Engineer: The target is the DUF4248 domain-containing protein from Parabacteroides: MEQKAFVIRAYGVGELAGLYNPHLSHRGAVMQLRRWINHHGILKEKLAALGYHPGIRCFTPKQVACIVEHLGEP

The starting nanobody, numbered sequentially, is: QVQLVETGGGLVQAGGSLRLSCAASGNISSNAVFGWYRQAPGKQRELVAAIKNEGLITYADSVQGRFTISRDNAKNAVYLQMNSLTPEDTAVYFCNAIQWDWSRGGELYQYWGQGTQVTVSS

The two are predicted to dock like this:
Amino acid sequence: MEQKAFVIRAYGVGELAGLYNPHLSHRGAVMQLRRWINHHGILKEKLAALGYHPGIRCFTPKQVACIVEHLGEP
Amino acid sequence: QVQLVETGGGLVQAGGSLRLSCAASGNISSNAVFGWYRQAPGKQRELVAAIKNEGLITYADSVQGRFTISRDNAKNAVYLQMNSLTPEDTAVYFCNAIQWDWSRGGELYQYWGQGTQVTVSS
């Protein structure tokens, strides 16, 4: 069985942040992903339309797809 | 197989500048994270700067505002412009690349260069 791409599914915020920044600590990776969301084009606004706010603990699959569209795969 | 080769190190007076280059060969994903790390004698290796792409950069606090990392995907190269150098910046600087291979179930691969010496005299 072969996986050919990064899987779009629900991810914990820390889980996804660690994939984007595996070289940082858990807390550092989360803070960095939040910084990128807040400053990268219209990503913050598109995620908010999908139910995102800074207090969420998990990204939905639609939110993950949106992140990947703007930041690329981890 | 990925190989990383650093160039641009050397001796410079305090207040001066250097530009480090890192040439990458092999299969590097456009999603890879490149980084510069440094290690001074008797200290642990520490992150200096990392870049996924132009809008996705991390700097260590100690170099923020003085160092600039950049990436040229067409050349498979990463650069570190170091300005306002102080003796505390003296270290061996290593290029690093980290990437996921999702085609192999999400394995993480990490590659290191051999390092280049930067010496800042007072």

Analyst: All structures and binding changes here are computed predictions, not observations.

Engineer: Do G55L and G105Y weaken or strengthen binding?

Analyst: They weaken predicted binding. In CDR2, L55 only brushes target W36, H40 and H70, while in CDR3, Y105 loses glycine's faint touch on target Q3. Other binder residues gain contacts, so the contacts don't explain the decline. The starting design remains our template.

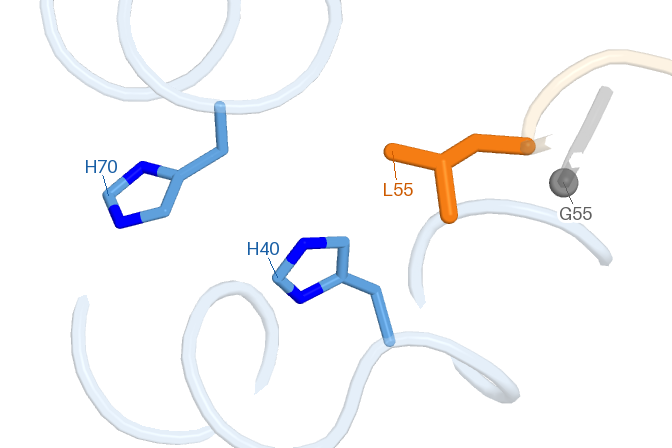
G55L near target H40 and H70, with the old side chain gray, the new one orange and target residues blue. Throughout, dashed lines are the polar contacts of just the one model drawn; some don't hold up in repeat predictions, and the text doesn't count them.

Engineer: Would L56V, I98Q and L108M make a stronger or weaker candidate?

Analyst: Much weaker, with no reliable pose predicted. In the template, CDR2's L56 rests against target W36 and L71, and CDR3's I98 and L108 meet target H23 and P22. Shortening one hydrophobic side chain and making another polar may undermine that packing.

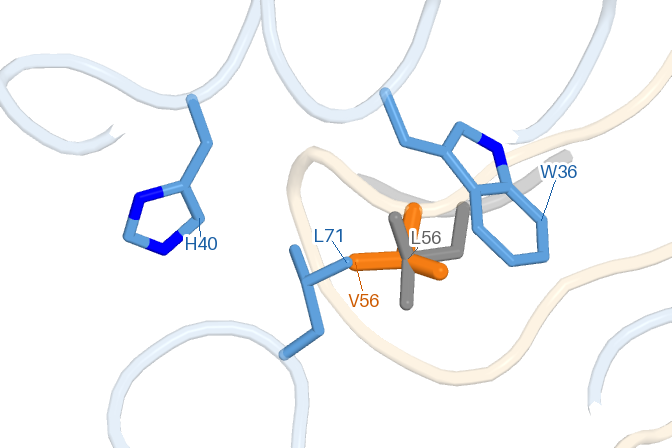
L56V beside target W36, H40 and L71.

Engineer: After V33T, K52E and T58N, does the binder bind more or less avidly?

Analyst: Far less, the model suggests, and its placement becomes uncertain. CDR1's V33 grazes target Y20 and H23. In CDR2, K52 lies against target Y20 and hydrogen-bonds to the E73 backbone, while T58 bonds to target Q32. Glutamate cannot donate lysine's hydrogen bond, which may contribute.

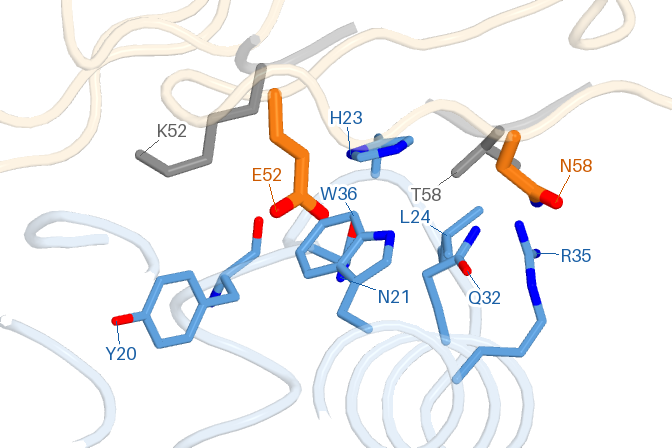
K52E and T58N overlaid on the template's pose, near target Y20, Q32 and W36.

Engineer: Do T58L and L108Y strengthen or weaken binding?

Analyst: They weaken it sharply in the prediction, leaving no dependable pose. Leucine lacks the hydroxyl T58 offers target Q32, and tyrosine adds bulk by target P22. Either could be responsible.

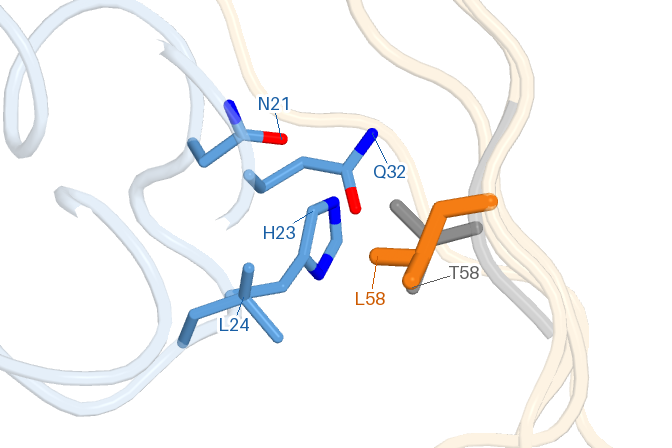
T58L near target N21, L24 and Q32.

Engineer: Is a variant with N31R, W100R and G105Y a stronger or weaker candidate?

Analyst: Much weaker, and the model cannot place it with confidence. CDR1's N31 normally meets target E73. CDR3's W100 covers target L19 and P74 and bonds to the L19 backbone. Two arginines disturb these contacts together, so neither can be singled out.

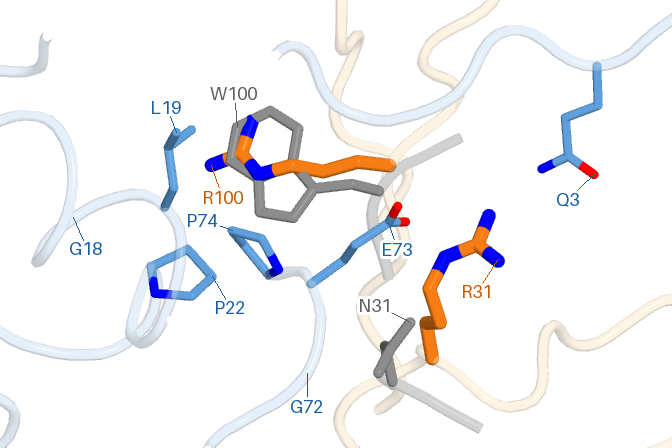
W100R and N31R near target L19, E73 and P74.

Engineer: With G55Q and L108W, is binding more or less avid?

Analyst: Less avid, as modelled. Q55 bonds to target H40 and the H70 backbone, and W108 reaches target L19 as well as P22. But N31 leaves target E73, and W100 loses its backbone bond and its contact with target P74. Those losses may outweigh the gains.

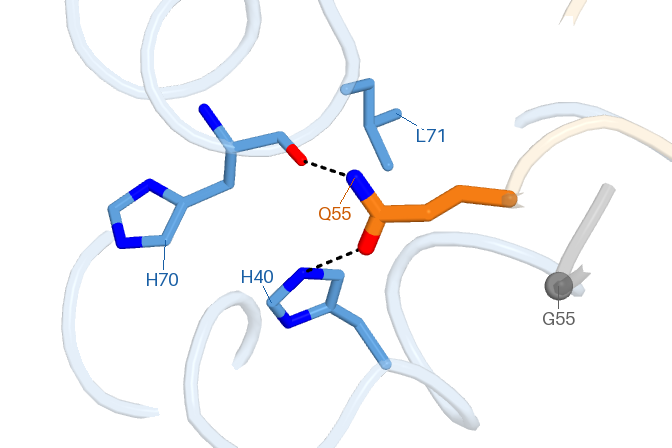
G55Q beside target H40, H70 and L71.

Engineer: Do T58S, S103N and G105T weaken or strengthen binding?

Analyst: They greatly weaken predicted binding. Serine keeps a hydroxyl but loses the bond to target Q32, and CDR3's N103 and T105 only skim the target's N-terminal stretch. The pose shifts, and binder A50 leaves target H23. Threonine's methyl may help position its hydroxyl.

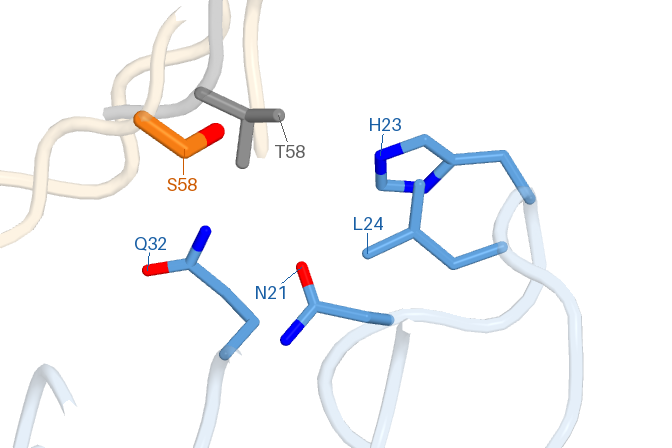
T58S near target H23, L24 and Q32.

Engineer: Would I57N, S103A and G105R give a stronger or weaker candidate?

Analyst: Neither; it is predicted to be about equivalent. CDR2's N57 replaces light contact with backbone hydrogen bonds to target Q32 and R35. A103 just grazes target K4, and R105 has no lasting partner. The new bonds bring no net gain, so the template stays.

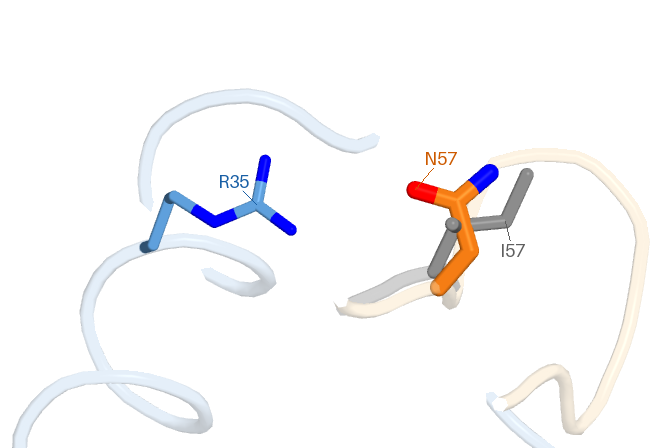
I57N near target R35.

Engineer: After L56E, S103K and L108I, is binding more or less avid?

Analyst: Far less avid in the model, with no settled pose. Position 103 is peripheral and 108 stays hydrophobic by target P22. My main suspect is the charge replacing leucine against target W36 and L71, where shedding water would be costly.

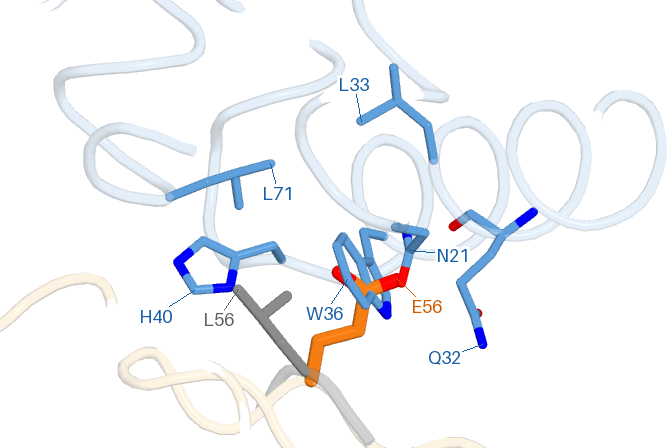
L56E overlaid on the template's pose, near target W36 and L71.

Engineer: Do F34M, G55L and W100R strengthen or weaken binding?

Analyst: They weaken it, by prediction. CDR1's position 34 stays out of contact, and L55 settles against target H40. R100 retains both tryptophan's packing and its backbone bond at target L19, but binder positions 100 and 102 both lose target P74. CDR2's added contacts apparently don't compensate.

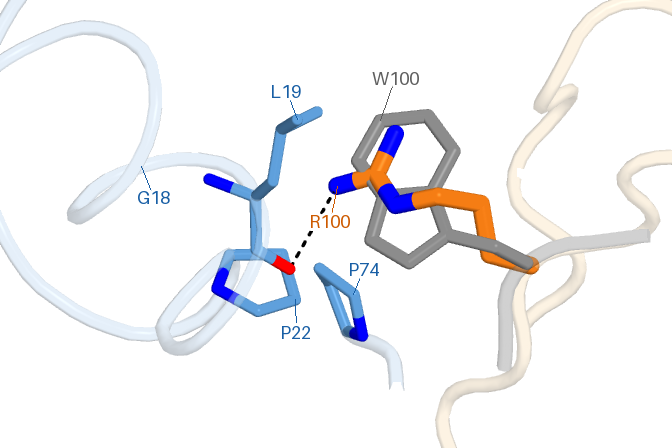
W100R near target L19, P22 and P74.

Engineer: Do N31H, A50L and S103Y make a stronger or weaker candidate?

Analyst: A much weaker one, without a credible predicted pose. All three add bulk: at 31 by target E73, at 103 by the target's N-terminus, and at CDR2's 50 by target H23. Since alanine already reaches that histidine, leucine may crowd it.

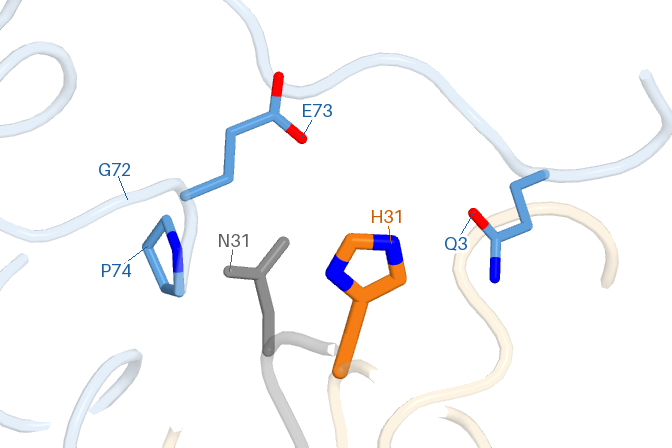
N31H near target E73 and P74.

Engineer: After K52N, E54P and D101R, does it bind more or less avidly?

Analyst: More avidly, the model predicts, and this becomes the template. The pose shifts. N52 bonds to the target's Y20 backbone, replacing lysine's contacts. CDR2's E54 had no steady partner, whereas P54 nestles against target G72, E73 and P74. CDR3's R101 merely brushes target M1.

Binder N53 now bonds to the target's E73 backbone, and V33 and framework L47 gain target P22 and H23, respectively. N31 loses its contact, and W100 keeps only its packing on target L19. A better CDR2 fit plausibly outweighs that, though no mutation is isolated.

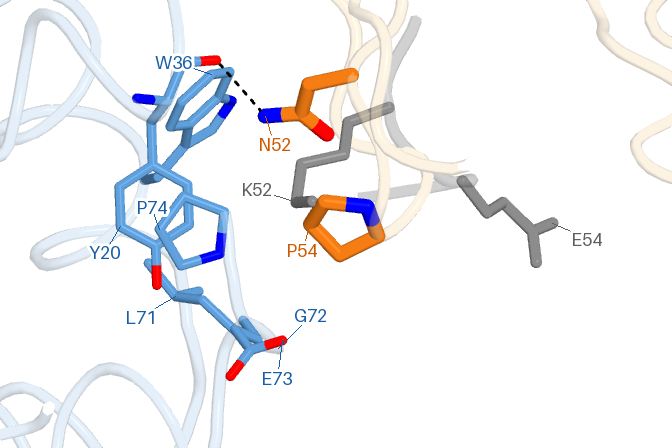
K52N and E54P near target Y20, G72, E73 and P74.

Engineer: Do L56D, W100V and S103L weaken or strengthen binding?

Analyst: Predicted binding weakens sharply, and the pose becomes unreliable. L56 now sits against target Y20, W36 and L71, an unlikely home for aspartate. Valine may also fall short of target L19, while L103 alters a contact with target M1.

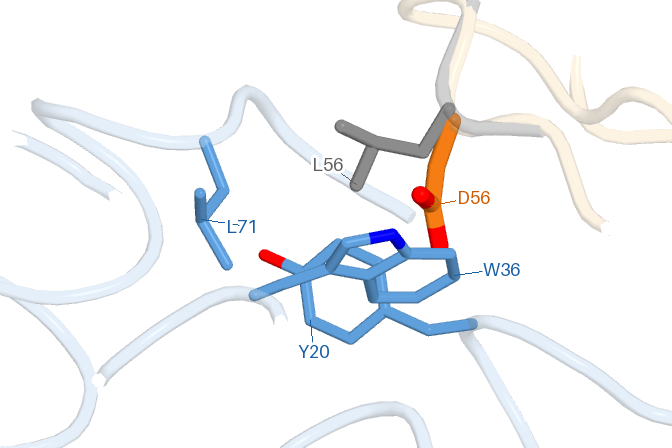
L56D overlaid on the template's pose, beside target Y20, W36 and L71.

Engineer: Would W100R with L108Q be a stronger or weaker candidate?

Analyst: Stronger, as computed, so both join the template. R100 still lies against target L19, presumably through its aliphatic stem. Q108 grazes target P22 just as leucine did in this pose, and binder W102 picks up target F6. W100R featured in two poorer variants earlier, so its effect may depend on the pose or the accompanying mutations.

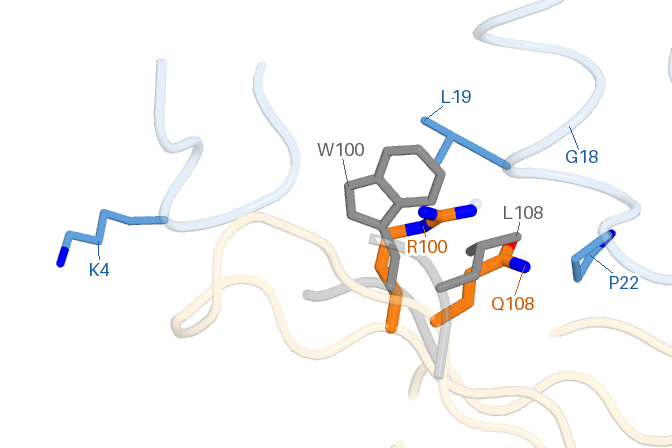
W100R and L108Q near target L19 and P22.

Engineer: With L56D, T58S and N96L, is binding more or less avid?

Analyst: Far less avid, by prediction, with no trustworthy pose. Aspartate again faces the hydrophobic patch. In the template, T58 bonds to target N21 and Q32 and touches L24, while CDR3's N96 bonds to target H23. Serine offers less packing surface, and leucine cannot make that side-chain bond.

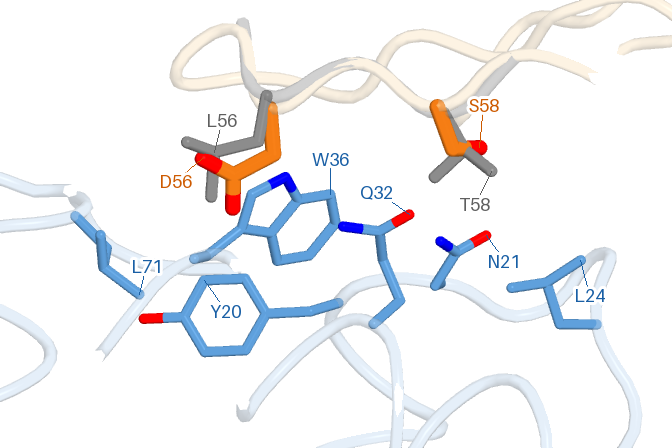
T58S and L56D overlaid on the template's pose, near target N21, Q32, W36 and L71.

Engineer: Do P54E, R100W and G105S strengthen or weaken binding?

Analyst: They greatly weaken modelled binding and leave the pose unresolved. G105 only skims target E2, and tryptophan at 100 has been tolerated beside target L19. That points toward losing proline's fit against target G72 and E73, although the starting design also carries E54.

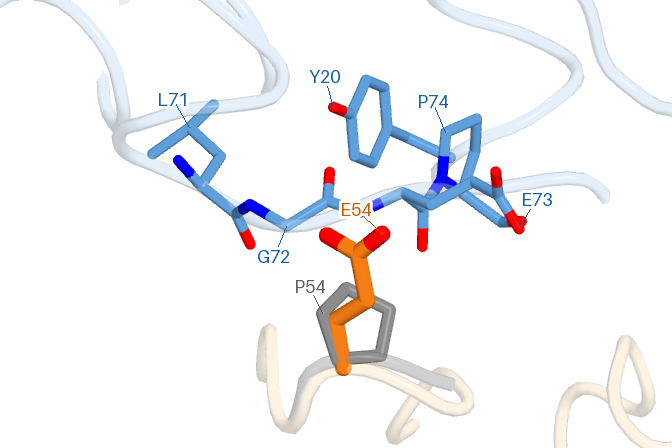
P54E overlaid on the template's pose, near target G72, E73 and P74.

Engineer: Would V33Y, T58Y and S103K make a stronger or weaker candidate?

Analyst: Much weaker, the prediction says. Y33 bonds to the target's L19 and P74 backbones, and K103 forms a salt bridge with target E2. However, Y33 gives up target H23, Y58 retains only target L24, and binder W102 leaves target Q3. The smaller residues probably fit better.

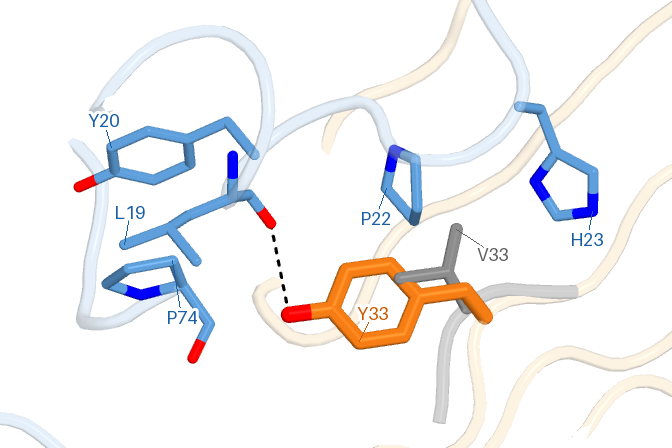
V33Y among target L19, P22, H23 and P74.

Engineer: After N31I, G105D and Q110D, does it bind more or less avidly?

Analyst: More avidly, as predicted, giving a new template. None of the three, in CDR1 and CDR3, steadily touches the target. Binder N53 gains target P74 and R100 bonds to the target's L19 backbone, while binder Y37 loses target H23 and T58 loses target N21 and L24. The contacts don't clearly explain the gain, which may be indirect.

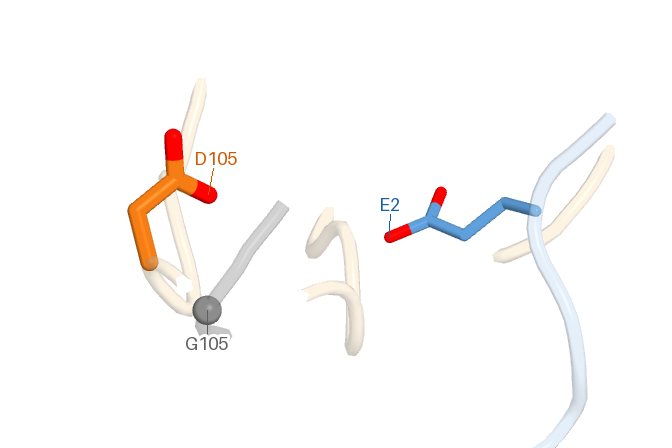
G105D near target E2.

Engineer: Do P54Y, I98T and Q108M weaken or strengthen binding?

Analyst: They weaken predicted binding severely, and no convincing pose emerges. P54 fits against target Y20, G72, E73 and P74, where tyrosine may be too large. Threonine offers target P22 and H23 less hydrophobic surface than I98 does. Position 108 hardly reaches the target.

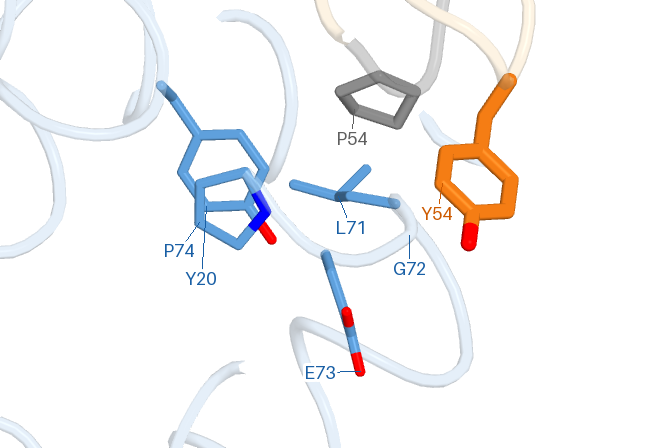
P54Y near target Y20, G72, E73 and P74.

Engineer: Which design comes out best overall?

Analyst: The template carrying N31I, K52N, E54P, W100R, D101R, G105D, L108Q and Q110D. It has a confident modelled interface and is predicted to bind far better than the start: QVQLVETGGGLVQAGGSLRLSCAASGNISSIAVFGWYRQAPGKQRELVAAINNPGLITYADSVQGRFTISRDNAKNAVYLQMNSLTPEDTAVYFCNAIQRRWSRDGEQYDYWGQGTQVTVSS

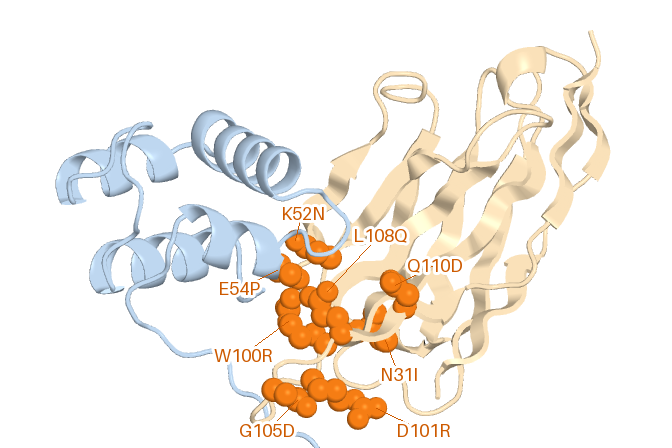
The final complex, with the target pale blue, the binder pale orange and side chains that differ from the start as orange spheres.

Engineer: What does this target want from a binder?

Analyst: The predictions favor close hydrophobic packing, supported by hydrogen bonds to the target's backbone. In CDR2, that means leucine at 56 against target Y20, W36 and L71, compact proline at 54 against the target's C-terminal loop, and asparagines at 52 and 53 bonding to the target's Y20 and E73 backbones.

Around target P22 and H23, they favor the binder's modest nonpolar V33, L47, A50 and I98. In CDR3, they favor W102 against target A5, F6 and L19, with a long hydrogen-bond donor such as arginine at 100.

They argue against acids or a shorter side chain at binder position 56, extra bulk at 33, 50 or 54, and polar replacements at 98. Every variant replacing T58 also fares much worse, although that residue is not among the final design's main contacts. Because mutations always come in groups, these preferences are inferences, and added contacts alone do not ensure better predicted binding.